Side-chain swaps in a nanobody designed against a DUF3310 domain-containing protein

A glutamate on one of the target's helices stood out at this site, an acidic side chain among the valine, leucine and threonine of a mostly helical surface. The target was a DUF3310 domain-containing protein, possibly a single domain of it, and the binder was a nanobody. All structures and binding effects described here were model predictions, and experiments might show otherwise.

Target sequence: MTQHNDIVNHPAHYTSCKSGIECIEIAELLPFCLGNCYKYLHRAGLKGDKLTDLKKSLWYARRAYLNDEKLPEKARVRILEVATHQDSQKRDILTQLAQKPIGAFYIYLKSYVSKYEHQ

Starting nanobody sequence: QVQLQESGGGLVQAGGSLRLSCAASGSISSSKFMGWYRQAPGKEREFVATIVSYGITLYADSVKGRFTISRDNAKNTVYLQMNSLKPEDTAVYYCAVSALLSRMYGGDAEYWGQGTQVTVSS

The two are predicted to dock like this:
């Protein structure tokens, strides 16, 4: 009963965070492209192919920059809180998303994805 | 239970510097946020800065670039280096601790110090 409710309403790949903050609680505060960028960064390594998720997040980061999307202060605070509960790699990525201008974040993420792919 | 003791407040001329310290007694997990708030007479308490680990900090826009927060985890002590001080920085400065960044940022910290007065003369 509890696991089935969690599968539908709180699937593990969007709720598995020690902070207690679900992916949707951050994504719903964000404009469309930033929200999808965050979703795929959160999901990477939890469901499906990690490289594919990283590439999707990178694609949305570029679109967020091109659309001049803005990161709301409430979302920034929640992203930083989630970041403090992650391993060092995801923590660094999420911290940069929260604190860098989107163009600088895109350049950072592009470099990270390229390095990960050549592993 | 955690008790917080601030120090380093005082009177300084505009443009000057002060360094505040806050020592925590008792056990504080490295995952807890330590930070600073301030309250000027007749105003609401205002978030200043917080730190949870060596690489993650958050600053209020009004102090960004002038104030630096740091933490010595071995001593359970947080520091606030305040440079380029302005009369508007005059306030009682409170040390705070919270398990959640949202509570620290939102003014609902778990533990508070007694405060230390900072006065910046023009």
């Amino acid at each position: 009963m509890t696991q089935h409710n969690d599968i539908v309403n709180h699937p593990a790949h969007y709720t598995s965070c020690k902070s207690g903050i679900e992916c949707i609680e951050i994504a719903e505060l964000l404009p469309f492209c930033l929200g999808n960028c965050y979703k795929y960064l959160h999901r990477a390594g939890l469901k499906g192919d990690k490289l594919t998720d990283l590439k999707k997040s990178l694609w949305y980061a570029r679109r967020a920059y091109l659309n001049d999307e803005k990161l709301p202060e409430k979302a920034r605070v929640r992203i930083l809180e989630v970041a403090t509960h992650q391993d060092s790699q995801k923590r660094d990525i999420l911290t940069q998303l929260a604190q860098k201008p989107i163009g600088a974040f895109y350049i950072y993420l592009k470099s990270y994805v390229s390095k990960y792919e050549h592993q | 239970q955690v008790q917080l003791q601030e120090s380093g407040g005082g009177l300084v001329q505009a443009g000057g510097s002060l360094r505040l310290s806050c020592a925590a007694s008792g056990s504080i997990s490295s995952s807890k946020f330590m930070g600073w708030y301030r309250q000027a007479p007749g105003k609401e308490r205002e978030f200043v800065a917080t730190i949870v680990s060596y690489g993650i900090t958050l600053y209020a826009d009004s102090v960004k670039g002038r104030f630096t927060i740091s933490r010595d985890n071995a001593k359970n002590t947080v520091y606030l280096q305040m440079n380029s001080l302005k009369p508007e920085d005059t306030a009682v400065y409170y040390c705070a601790v919270s398990a959640l960044l949202s509570r620290m940022y939102g003014g609902d910290a778990e533990y508070w110090g007694q405060g230390t007065q900072v006065t910046v003369s023009s």

Residues were numbered sequentially along each chain, without an antibody numbering scheme. In the starting model, the binder's CDR3 loop met that glutamate, Glu81, through Leu100, Leu101 and Ser102, and reached the target's Glu73 through Tyr105. Phe33 in CDR1 rested on the target's Thr84, while Ile56 and Thr57 in CDR2 met its Arg91 and Gln99, respectively. Each mutant was compared with the reference, the best design up to that point.

The first mutant had glutamate in place of the binder's Tyr54, in CDR2, and serine in place of Leu100. The tyrosine had made no steady contact, and the leucine had lain against the target's Glu81. Together the swaps likely made a tighter binder, and this became the reference. Glu54 only grazed the target's Arg91, as Ser100 did Glu81. Elsewhere the binder's Leu58 settled on the target's Leu80, and its Lys64 came near the like-charged Arg76. Polar residues may have suited these charged neighbors, but neither swap was tested alone.

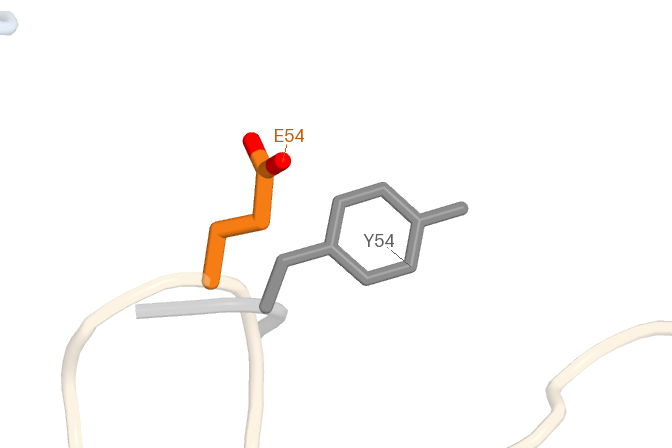
Glutamate in place of Tyr54, with no target residue near enough to draw; close-ups show old side chains in gray, new ones in orange and target residues in blue. Dashes in these pictures mark polar contacts in a single prediction; the text follows the consensus of the predictions, so the two can differ.

The next mutant had arginine in place of the binder's Tyr105, which had rested on the target's Glu73 and Val77. With this swap, the nanobody appeared in the model to bind less tightly, and the reference stood. No reliable bound arrangement emerged. Although arginine could in principle pair with Glu73, it probably replaced the ring's broad contact with Val77 poorly.

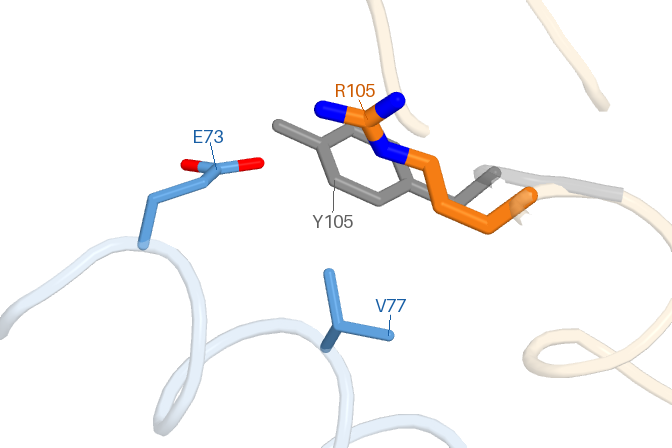
Arginine in place of Tyr105, with the target's Glu73 and Val77.

Two CDR2 swaps followed: proline in place of Ser53, which had no steady contact, and tyrosine in place of Leu58, which had touched the target's Leu80. This variant looked, by prediction, like a far worse binder than the reference and was dropped. Its placement on the target was uncertain. Proline might have constrained the loop, or the larger tyrosine might have crowded Leu80.

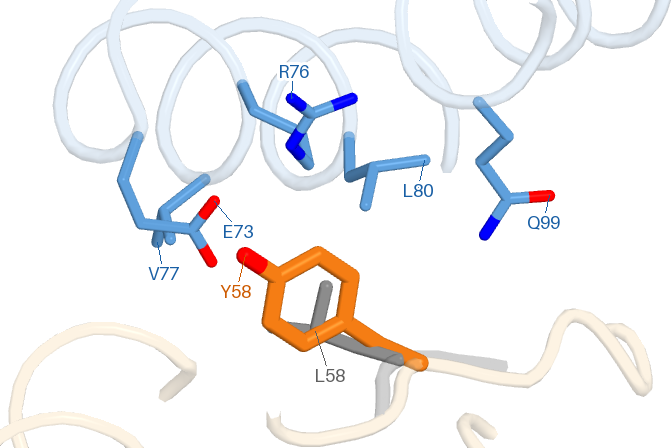
Tyrosine in place of Leu58, laid onto the earlier design's pose, with the target's Glu73, Arg76, Val77, Leu80 and Gln99.

Proline in place of the binder's non-contacting Ser53 was then tried alone. Owing to this swap, the predicted complex weakened greatly, and the reference was kept. Again no dependable pose was found. Proline was thus enough to cause a large loss in this background, perhaps by restricting the backbone, and the effect of Tyr58 remained unknown.

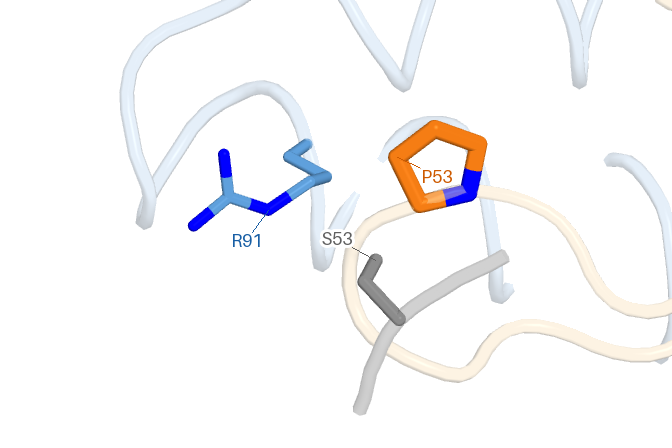
Proline in place of Ser53, with the target's Arg91.

Another mutant combined proline in place of Ser53, tyrosine in place of Glu54, valine in place of Ser102 and, also in CDR3, glutamate in place of Asp108. Glu54 had grazed the target's Arg91, Ser102 had made a backbone hydrogen bond to Glu81, and the other two had lacked steady contacts. The set likely produced a tighter binder and became the reference.

The restored Tyr54 lay against Arg91, and Val102 kept the backbone bond while also touching the target's Arg78. Pro53 brushed Thr84, and Glu108 made no steady contact. The binder's Val52 took over Thr84 from Ile56, which now met Thr95, while the Leu58 contact and the close approach of Lys64 to Arg76 disappeared. Added packing against the arginines and relief of that repulsion may have helped, though no single swap could be credited. The effect of proline evidently depended on the surrounding sequence.

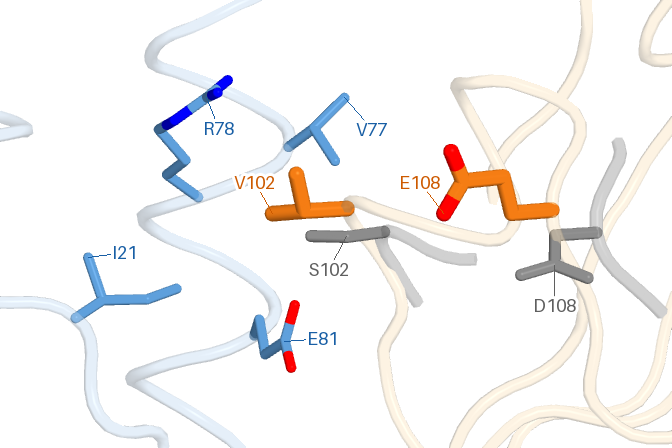
Valine in place of Ser102 and glutamate in place of Asp108, with the target's Ile21, Val77, Arg78 and Glu81.

Tyrosine was next put in place of the binder's Thr57, whose backbone had hydrogen-bonded to the target's Gln99. With it, the nanobody was predicted to bind about as tightly, and the reference did not change. Tyr57 made the same bond, which plausibly explained the tolerance, since a main-chain interaction asks little of the side chain.

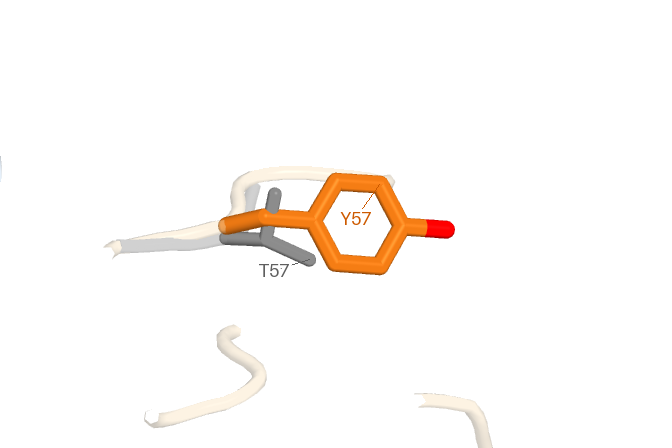
Tyrosine in place of Thr57, with no target residue near enough to draw.

A further mutant had arginine in place of the binder's Tyr54 and alanine in place of Leu101. The tyrosine had leaned on the target's Arg91, and the leucine had covered Val77, Leu80 and Glu81, with a backbone hydrogen bond to the last. The computed result looked like a much poorer binder than the reference and was discarded. The model could not place it reliably. Alanine probably left a hydrophobic patch uncovered, and Arg54 may have repelled Arg91.

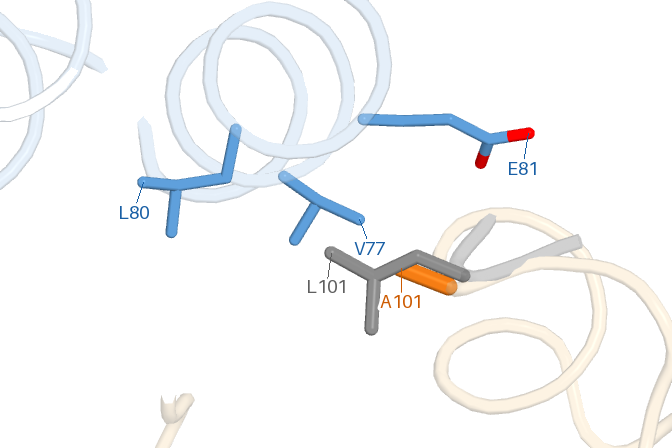
Alanine in place of Leu101, with the target's Val77, Leu80 and Glu81.

Glutamate was then put in place of the binder's Phe33, which had rested on the target's Thr84. This single swap sharply weakened the modelled complex and was not retained. No trustworthy pose remained. Losing the ring presumably cost packing, and the new negative charge would have sat near the target's Glu81.

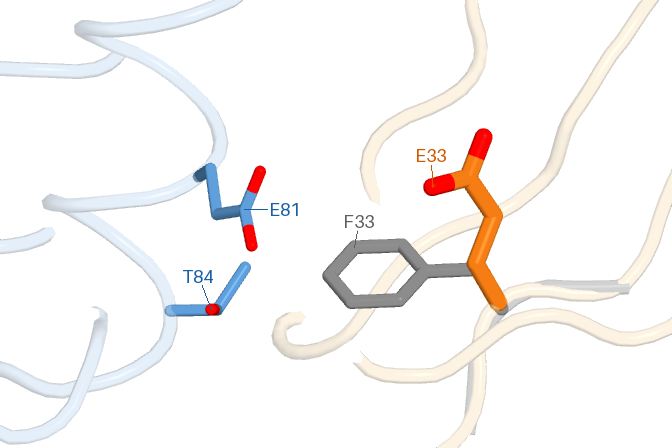
Glutamate in place of Phe33, laid onto the earlier design's pose, with the target's Glu81 and Thr84.

The following mutant had leucine in place of the binder's Ser100 and arginine in place of Tyr105. In this reference the serine hydrogen-bonded to the target's Glu81, and the tyrosine hydrogen-bonded to Glu73 while lying against it and Val77. The pair likely made a far looser binder, so the reference stayed. The bound geometry was unresolved. Arg105 had already been unfavorable alone, and leucine's inability to supply the serine's bond may have added to the loss.

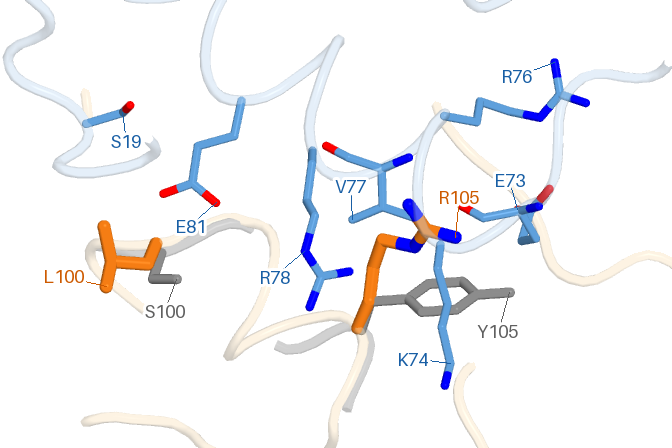
Arginine in place of Tyr105 and leucine in place of Ser100, laid onto the earlier design's pose, with the target's Ser19, Glu73, Lys74, Arg76, Val77, Arg78 and Glu81.

Leucine was next put in place of Met104, a CDR3 residue with no steady target contact. With this swap, the nanobody appeared in the model to bind more tightly, and it became the reference. Leu104 made no steady contact either, although the binder's Ile56 now touched the target's Leu80. The contacts offered no direct explanation.

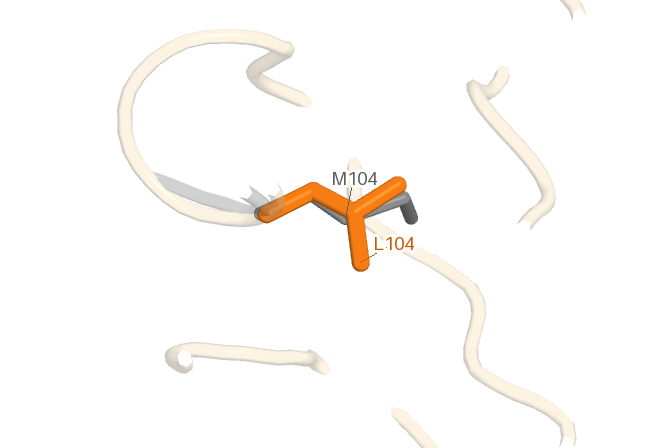
Leucine in place of Met104, with no target residue near enough to draw.

Methionine was then put in place of Val52, the CDR2 residue resting on the target's Thr84. This variant looked like a better binder in the prediction and replaced the reference. Met52 reached both Thr84 and Leu80, while the binder's Ile56 moved from Leu80 to Arg91. The longer, flexible nonpolar chain probably covered this part of the helix more fully.

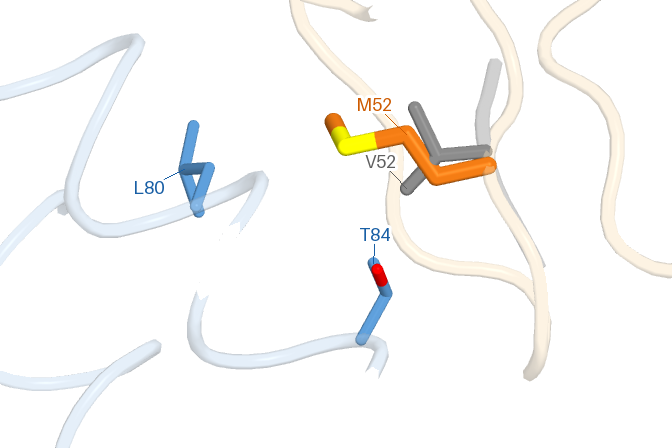
Methionine in place of Val52, with the target's Leu80 and Thr84.

Another mutant had methionine in place of the binder's Phe33, isoleucine in place of Leu58, alanine in place of Ser100 and aspartate in place of Leu101. Phe33 had touched the target's Glu81 and Thr84, Leu58 had regained Leu80, Ser100 had bonded to Glu81, and Leu101 had spanned Val77, Leu80 and Glu81. Owing to these swaps, the predicted complex weakened severely, and none was kept. No pose could be trusted. Aspartate on a hydrophobic patch beside Glu81 was a plausible cause, but the other swaps could also have contributed.

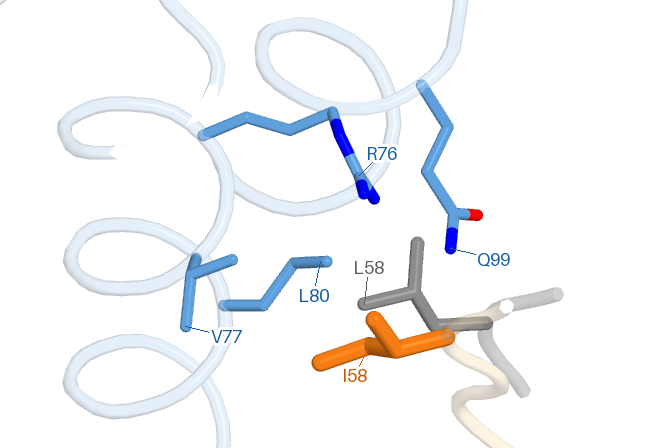
Isoleucine in place of Leu58, with the target's Arg76, Val77, Leu80 and Gln99.

Glycine in place of the binder's Leu58 was then paired with lysine in place of Leu101. Both leucines had touched the target's Leu80, and Leu101 also Val77 and Glu81. These swaps likely loosened binding greatly, leaving the reference in place. The model found no convincing arrangement. Any attraction between lysine and Glu81 apparently could not offset the lost nonpolar packing.

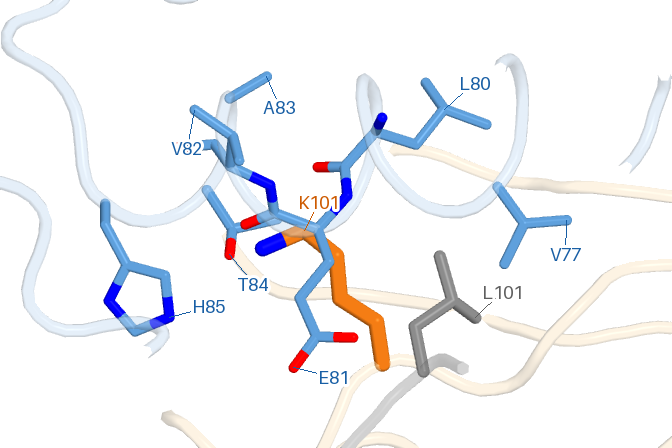
Lysine in place of Leu101, laid onto the earlier design's pose, with the target's Val77, Leu80, Glu81, Val82, Ala83, Thr84 and His85.

The next mutant had arginine in place of both the binder's Tyr54 and Ser100, glutamate in place of Leu101 and phenylalanine in place of Tyr105. The old residues had met, in turn, the target's Arg91, Glu81, the patch around Leu80, and Glu73 with Val77. With these swaps, the nanobody was predicted to bind far less tightly and was set aside. Its position was undetermined. Like charges facing Arg91 and Glu81, and the missing hydroxyls at positions 100 and 105, were all possible causes.

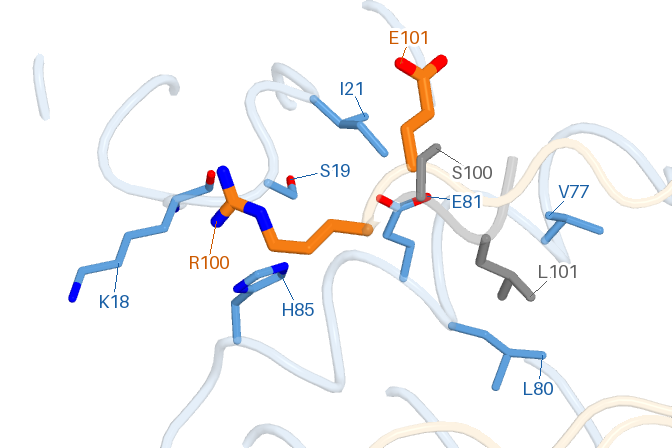
Glutamate in place of Leu101 and arginine in place of Ser100, laid onto the earlier design's pose, with the target's Lys18, Ser19, Ile21, Val77, Leu80, Glu81 and His85.

Phenylalanine in place of the binder's Ile56, which had touched the target's Arg91, was combined with methionine in place of Leu101, on Val77, Leu80 and Glu81. The modelled variant looked like a far worse binder than the reference and was not adopted. It too lacked a reliable pose. Both swaps preserved nonpolar character, suggesting that shape mattered at one or both positions.

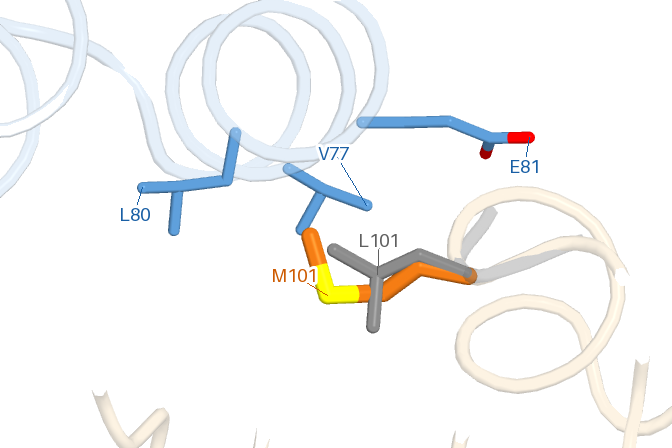
Methionine in place of Leu101, with the target's Val77, Leu80 and Glu81.

The best design overall was the mutant that introduced Met52. It also differed from the start by Pro53, Ser100, Val102, Leu104 and Glu108, and it was predicted to bind far better, with a confidently modelled interface.

Final nanobody sequence: QVQLQESGGGLVQAGGSLRLSCAASGSISSSKFMGWYRQAPGKEREFVATIMPYGITLYADSVKGRFTISRDNAKNTVYLQMNSLKPEDTAVYYCAVSASLVRLYGGEAEYWGQGTQVTVSS

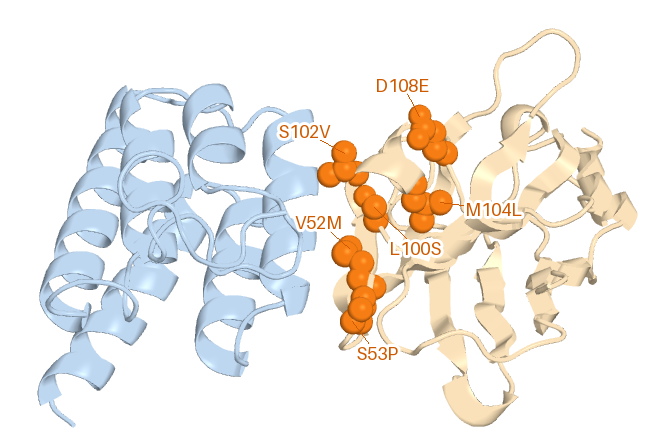
The whole final complex, with the target in pale blue, the binder in pale orange and side chains that differ from the start as orange spheres.

Overall, the predictions favored nonpolar cover for the target's Val77, Leu80 and Thr84, supplied by the binder's Leu101, Leu58, Met52, Phe33 and Pro53. The target's Glu81 was served by hydrogen bonds from Ser100 and the backbone at positions 101 and 102. The favored design also placed Tyr105 against Glu73 and Val77, Tyr54 and Ile56 against Arg91, and Val102 against Arg78. Position 57 bonded to Gln99 through its backbone and accepted either threonine or tyrosine.

The predictions disfavored glutamate at binder position 33, arginine at 105, and proline at 53 without its accompanying swaps. Every mutant that replaced Leu101 fared far worse, although each carried other swaps too. On this evidence, the models favored close packing and uncharged hydrogen-bond donors over added charges along the target's helix.